# A Nanobody Against a SnoaL-like Domain: Recognition at a Mixed Aromatic and Charged Surface

The site considered here, on a SnoaL-like domain-containing protein from Nitrososphaerota, poses a problem of mixed chemistry. Its helices carry phenylalanine rings alongside charged side chains, and a short polar loop runs beside them. A binder must cover nonpolar surface while compensating any polar group that it takes away from water.

The binder is a nanobody of 125 residues, altered by one substitution per round and compared each time with the parent sequence, the best design up to that point. All structures and binding changes come from a computational model of the interface, and none is measured.

Target sequence: MNQNIELVKKFYSLFGKQDRAFLELCDDNIEWTVMKNMPNGGTHTGKKAVFDGYFPKLFAKFAEFHVITDEFITADNRVIVFGTYKITSKSKKKFDAPFVHIYTIQDSKIAKFRQYSDTKEIQNAID

Starting nanobody: QVQLVESGGGSVQAGGSLRLSCAASGQSSLVAMYGWFRQAPGKEREGVAALNVLRGRTYYADSVKGRFTVSLDNAKNTVYLQMNSLKPEDTALYYCAAVKKKPPRVLDPSSYDYWGQGTQVTVSA

The two are predicted to dock like this:
């Protein structure tokens, strides 16, 4: 159907399976922007900074951190995704935080990512 | 495609410590799991420790829990195995291994596609 939505759905599938083929869907100079109040928040540039830097440090703060997608919308070369982070703290408490992810697609690659979420809920899950 | 070179093996007395290094090159950015394996003479190769790159999670065989620590330096593309409180039964050829997709059994040698040449660890009583 929409090629940009299918690209982003494939990214979530591979990322969730921890299949490094998801790197092939990303631009080498990808800009990954998360809210300032996320752990290590701000903009991370390049596949290594994002997937070998930001994400391992983020995930290490929690027992579980799952990305559950709900709705996909397109606007020009962007894909907007609504969903919920399902988080288990190290003390085994459960937290849900809503998110919006915005992907910018250029040359059939994810070129930019921007996140909005309830960072207070996410921070409350760090113990 | 992924090249792995171990170093840091040697001889040590029981109770001692060693740190093994595994330098990864080639398509190392595509590695999902690193594993440390060992093989003593006359025995089958067994899993010692593993590390999931994306999640930062570590896994250990029961025989080494609390004594060994696996870690990754992403800037150097180098995986380490810190071995403390060594015992004679830890004597083996130690291998670094890698795979591009997280397997269901992370300490099973058959789950890994890329292997180093091994480095010898000898622990004397």
């Amino acid at each position: 159907m929409n090629q940009n939505i299918e690209l982003v759905k494939k990214f979530y599938s591979l990322f969730g399976k921890q299949d490094r083929a998801f790197l092939e869907l990303c631009d080498d100079n990808i800009e990954w922007t998360v809210m300032k109040n996320m752990p290590n928040g701000g903009t991370h540039t390049g596949k290594k900074a994002v997937f070998d830097g930001y994400f391992p440090k983020l995930f290490a703060k929690f027992a579980e951190f799952h990305v559950i997608t709900d709705e996909f919308i397109t606007a020009d070369n962007r894909v907007i995704v609504f969903g919920t982070y399902k988080i288990t703290s190290k003390s085994k408490k459960k937290f849900d935080a809503p998110f919006v992810h915005i992907y910018t697609i250029q040359d059939s690659k994810i070129a930019k990512f921007r996140q909005y979420s309830d960072t207070k809920e996410i921070q409350n899950a760090i113990d | 495609q992924v090249q792995l070179v171990e170093s840091g093996g040697g001889s040590v007395q029981a109770g001692g410590s060693l740190r093994l290094s595994c330098a990864a090159s080639g398509q190392s950015s595509l590695v999902a799991m690193y594993g440390w394996f060992r093989q003593a003479p006359g025995k089958e190769r067994e899993g010692v420790a593993a590390l999931n790159v994306l999640r930062g999670r570590t896994y250990y065989a029961d025989s080494v829990k609390g004594r060994f620590t696996v870690s990754l330096d992403n800037a150097k593309n180098t995986v380490y195995l810190q071995m403390n409180s060594l015992k004679p039964e830890d004597t083996a050829l130690y291998y670094c291994a890698a795979v591009k997709k997280k397997p269901p059994r992370v300490l099973d040698p058959s789950s890994y596609d890329y292997w180093g040449q091994g480095t010898q660890v000898t622990v004397s009583a």

Numbering is sequential along each chain and follows no antibody convention. At the outset, the nanobody's CDR1 lies against target Arg20 and Leu23, CDR2 reaches the phenylalanines and Gln18, and CDR3 runs along Gln18, Asp19 and Arg20. Framework residues Asn74 and Asn77 hydrogen-bond to target Lys48, and Asn74 also to the backbone of target Asp52.

## Round 1: Lysine 102 to serine

The predicted binding call for lysine 102 to serine, in CDR3, is a large loss. Lys102 rests against target Gln18, and the two share a main-chain hydrogen bond. With serine, the model finds no reliable docking arrangement. Serine has the same backbone groups, so the long side chain probably matters, either by covering Gln18 or by supporting the loop's shape.

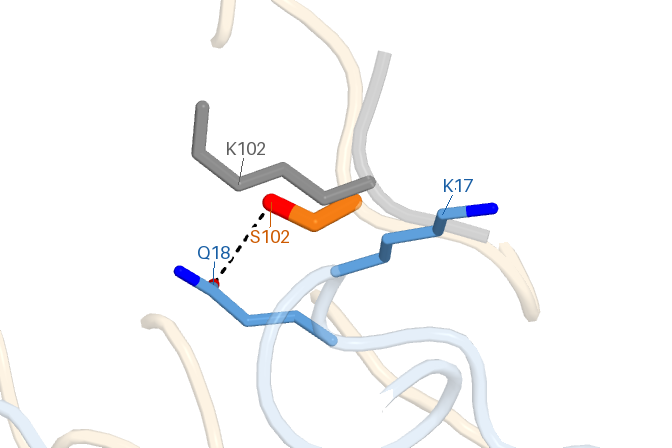
Lysine 102 to serine near target Lys17 and Gln18, with the old side chain gray, the new one orange and target residues blue. Each close-up shows one of several predicted models, with close polar atoms joined by dashes; the discussion ignores those that don't recur across predictions.

## Round 2: Alanine 32 to tyrosine

Against the target, the alanine 32 to tyrosine variant is predicted to perform far worse than the parent sequence. Ala32, in CDR1, sets its methyl group against target Arg20, whereas the variant yields no dependable complex. Tyrosine often stacks well on arginine, but a gap that suits a methyl group may be too narrow for a ring.

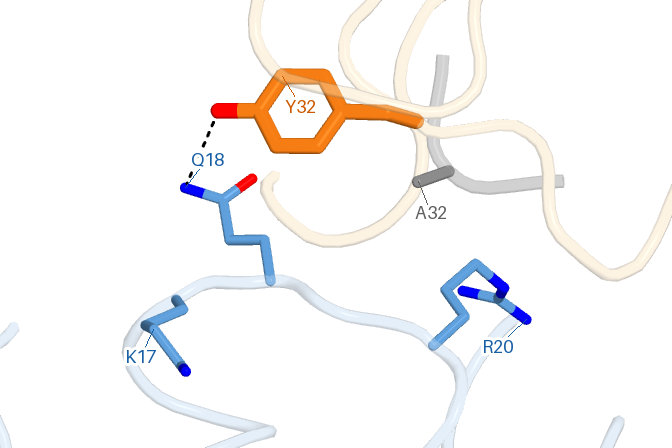
Alanine 32 to tyrosine, with target Lys17, Gln18 and Arg20.

## Round 3: Leucine 54 to glutamate

In simulations of the complex, the leucine 54 to glutamate variant is predicted to bind far less favorably than the parent sequence. Leu54, in CDR2, nestles among target Phe15, Phe22, Phe55 and Phe59. With glutamate, the nanobody's placement becomes uncertain. A likely reason is that a carboxylate is costly to strip of water, and these rings offer no countercharge.

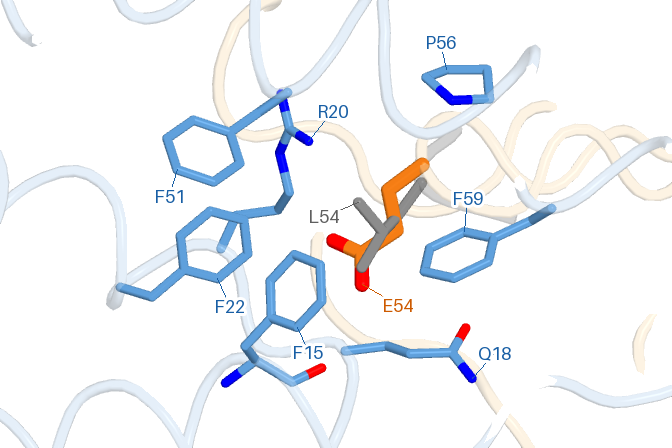
Leucine 54 to glutamate, with target residues including Phe15, Phe22, Phe51 and Phe59.

## Round 4: Lysine 100 to asparagine

The computed call for lysine 100 to asparagine is a gain. Both residues make the same main-chain hydrogen bond from CDR3 to target Arg20, and elsewhere the nanobody's Asn74 loses its bond to the backbone of target Asp52. These contacts do not explain the gain, though removing a positive charge near the arginine may help. Asn100 is carried forward.

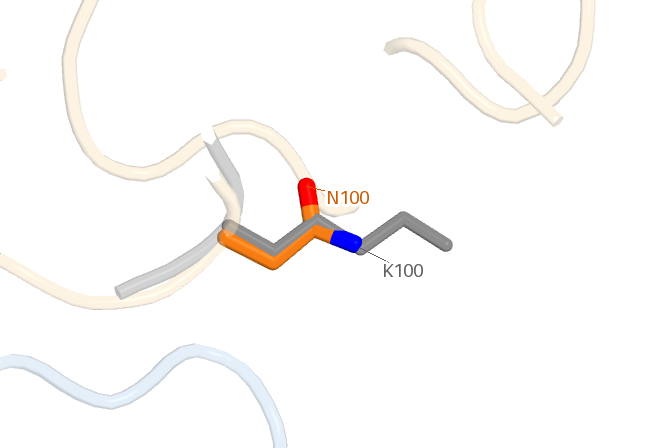
Lysine 100 to asparagine, with no target residue near enough to be drawn.

## Round 5: Serine 29 to aspartate

The serine 29 to aspartate variant is predicted to perform on par with the parent sequence. This CDR1 position keeps its backbone hydrogen bond to target Arg20. Aspartate adds a salt bridge to target Lys48 but also approaches the negative charge of target Asp52, so attraction and repulsion may cancel. Ser29 stays.

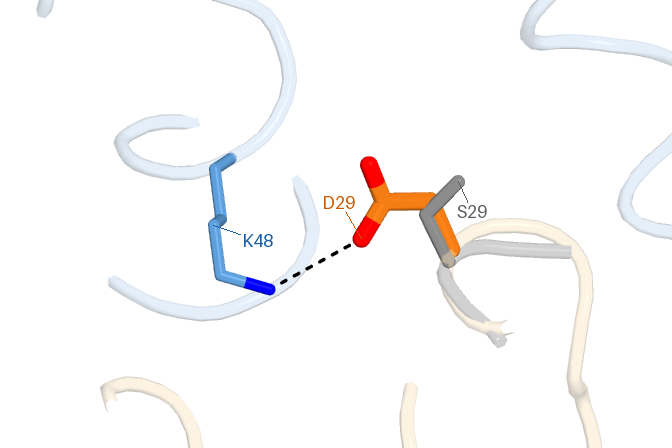
Serine 29 to aspartate, with target Lys48.

## Round 6: Lysine 101 to tyrosine

In simulation, the lysine 101 to tyrosine variant is computed to bind far less favorably than the parent sequence. Lys101, in CDR3, lies against target Asp19, and its replacement leaves no convincing bound structure. A flexible, positive side chain plausibly suits this acidic neighbor better than a bulky neutral ring, although charge and shape cannot be separated here.

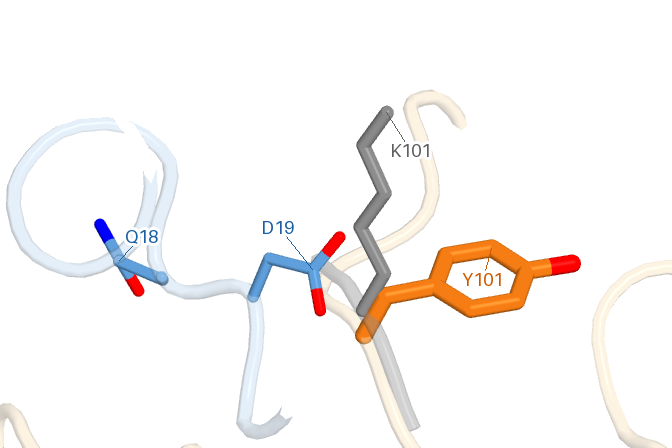
Lysine 101 to tyrosine, with target Gln18 and Asp19.

## Round 7: Leucine 54 to tyrosine

The modelled call for leucine 54 to tyrosine is a large loss. In the current parent, Leu54 contacts target Phe15, Phe55 and Phe59, while the variant cannot be positioned with confidence. Tyrosine is larger and flatter than leucine and ends in a hydroxyl. Taken with the glutamate result, this suggests a pocket suited to a compact, wholly nonpolar side chain.

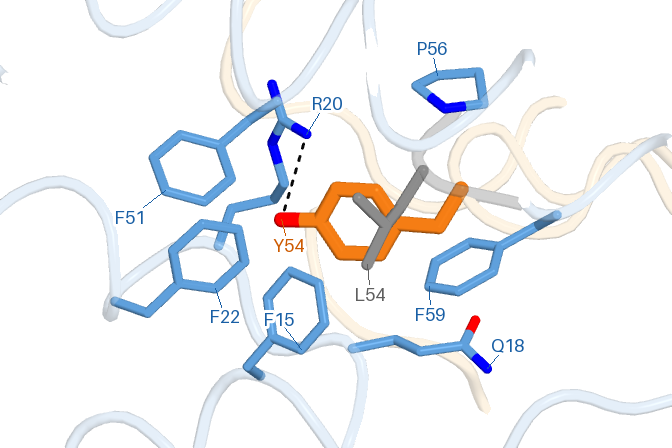
Leucine 54 to tyrosine, with target residues including Phe15, Phe22, Phe51 and Phe59.

## Round 8: Glycine 56 to alanine

The glycine 56 to alanine variant is predicted to perform far better than the parent sequence. Gly56, in CDR2, has no consistent contact with the target, but alanine reaches target Pro56. The nanobody's Asn74 also regains its hydrogen bond to the backbone of target Asp52. The methyl group probably supplies a nonpolar contact with the proline ring, and it may also stiffen the loop. Ala56 joins Asn100 in the parent.

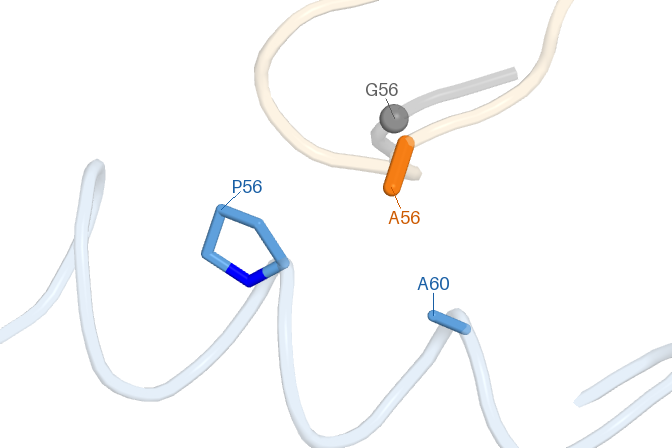
Glycine 56 to alanine, with target Pro56 and Ala60.

## Round 9: Aspartate 108 to glutamate

In the simulated complex, the aspartate 108 to glutamate variant is expected to bind about as favorably as the parent sequence. Neither residue at this CDR3 position engages the target persistently. The substitution preserves the charge and adds only a methylene group, which presumably leaves the interface undisturbed. Asp108 is retained.

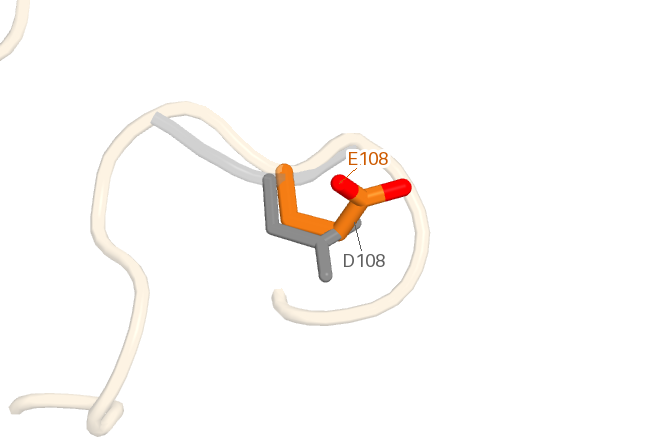
Aspartate 108 to glutamate, with no target residue close enough to show.

## Round 10: Arginine 105 to asparagine

The predicted call for arginine 105 to asparagine is essentially no change. This CDR3 position makes no lasting target contact with either side chain. The result hints that shedding positive charge is not a general benefit, and that any such effect at position 100 is local. Arg105 remains.

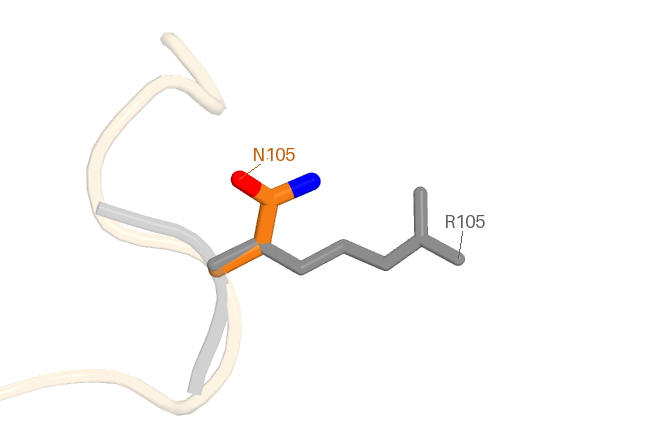
Arginine 105 to asparagine, with no target residue within drawing range.

## Round 11: Asparagine 52 to serine

Against the target, the asparagine 52 to serine variant is expected to perform better than the parent sequence. Both residues hydrogen-bond from CDR2 to target Gln18, so the contacts alone do not account for the difference. The smaller hydroxyl side chain may make that bond with less crowding or better geometry. Ser52 enters the parent alongside Ala56 and Asn100.

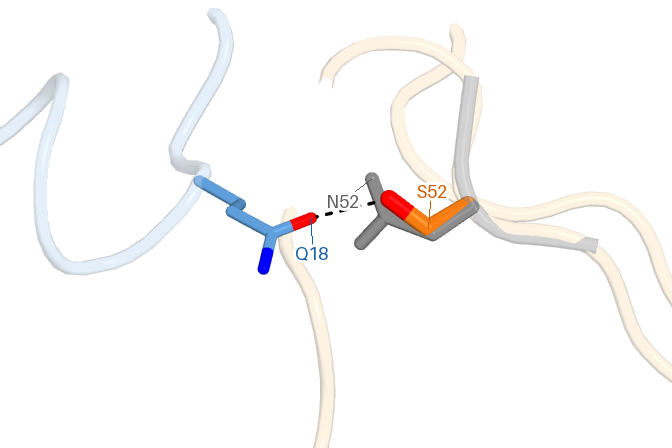
Asparagine 52 to serine, with target Gln18.

## Round 12: Serine 52 to aspartate

In simulation, the serine 52 to aspartate variant is predicted to bind less favorably than the parent sequence. The hydrogen bond to target Gln18 gives way to a glancing contact, and the nanobody's Arg55 no longer rests on that glutamine. Serine and asparagine can both donate a hydrogen bond, whereas a carboxylate only accepts, so the position may need a neutral donor. Ser52 is kept.

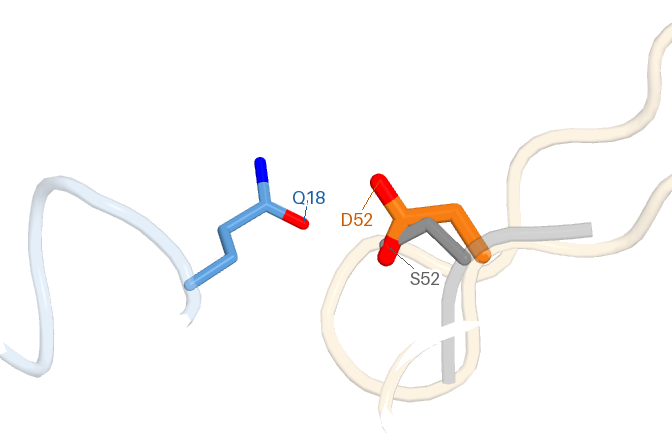
Serine 52 to aspartate, with target Gln18.

## Round 13: Arginine 55 to glutamine

The computed call for arginine 55 to glutamine is little or no change. Arg55, in CDR2, lies against target Gln18 and Phe59 and hydrogen-bonds to the backbone of target Phe65. Glutamine keeps the packing but exchanges that bond for one to Gln18. Meanwhile, the nanobody's Arg57 gains hydrogen bonds to the backbone of target Phe59 and Phe62. The two networks appear roughly equivalent, and Arg55 stays.

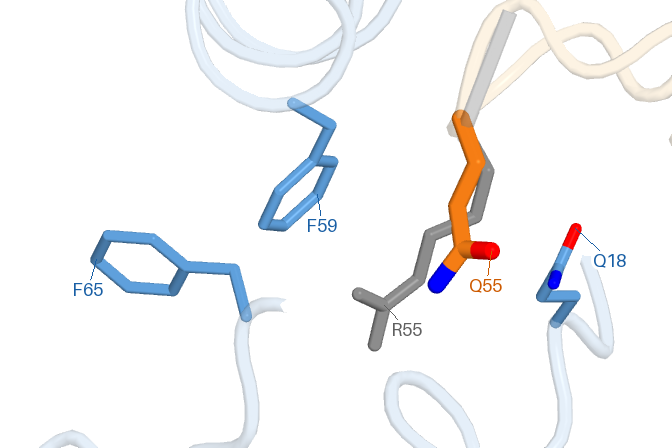
Arginine 55 to glutamine, with target Gln18, Phe59 and Phe65.

## Round 14: Serine 29 to tyrosine

The serine 29 to tyrosine variant is predicted to perform on par with the parent sequence. The backbone hydrogen bond to target Arg20 persists, and the ring adds no steady contact. Since serine, aspartate and tyrosine fare alike, this position seems to act mainly through its main chain. Ser29 is again retained.

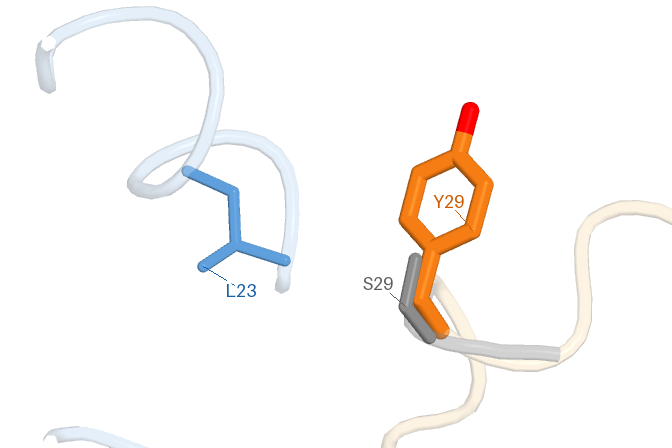
Serine 29 to tyrosine, with target Leu23.

## Round 15: Valine 31 to leucine

In simulations, the valine 31 to leucine variant is computed to bind about as favorably as the parent sequence. Either residue at this CDR1 position only grazes target Arg20, so the longer side chain apparently finds no further surface to cover. Val31 remains.

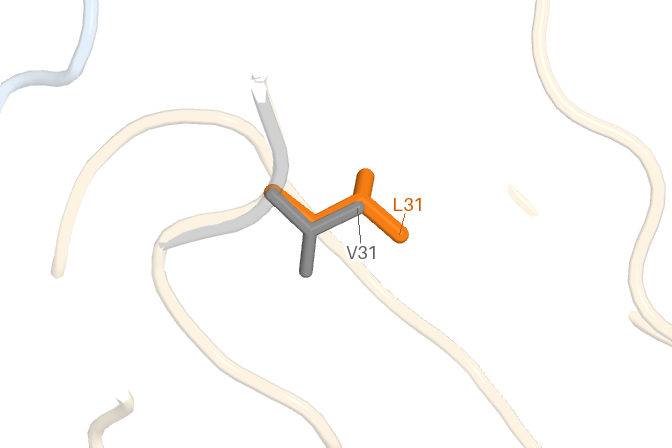
Valine 31 to leucine, with no target residue near enough to appear.

## The resulting design

The best design overall carries asparagine 52 to serine, glycine 56 to alanine and lysine 100 to asparagine. Its interface is modelled with confidence, and its predicted binding is far more favorable than that of the starting nanobody.

Final nanobody: QVQLVESGGGSVQAGGSLRLSCAASGQSSLVAMYGWFRQAPGKEREGVAALSVLRARTYYADSVKGRFTVSLDNAKNTVYLQMNSLKPEDTALYYCAAVNKKPPRVLDPSSYDYWGQGTQVTVSA

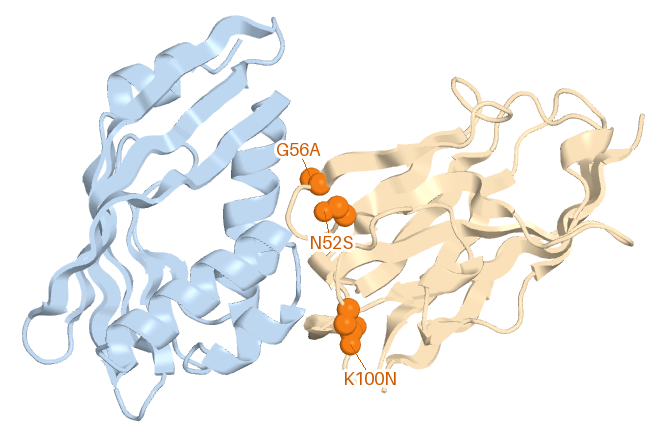
The whole final complex, with the target pale blue, the nanobody pale orange and the side chains that differ from the start as orange spheres.

## What the target asks of a binder

On the nonpolar face, the predictions favor a compact aliphatic side chain, Leu54, against target Phe15, Phe55 and Phe59, with the methyl group of Ala56 on target Pro56. Beside them, nanobody position 55 accepts either arginine or glutamine.

Along the polar edge, they favor a small neutral hydrogen-bonding residue, Ser52, at target Gln18, and a small nonpolar one, Ala32, against target Arg20. In CDR3 they favor neutral Asn100 next to the long side chains of Lys101 and Lys102, which cover target Asp19 and Gln18. Main-chain hydrogen bonds from nanobody positions 29, 100 and 102 complete this edge, while framework Asn74 and Asn77, never varied, contact target Lys48.

The predictions argue against a carboxylate at nanobody position 52 or 54, a tyrosine ring at 32, 54 or 101, and shortening Lys102 to serine. Positions 29, 31, 105 and 108 tolerate the substitutions tried but show no computed gain from them.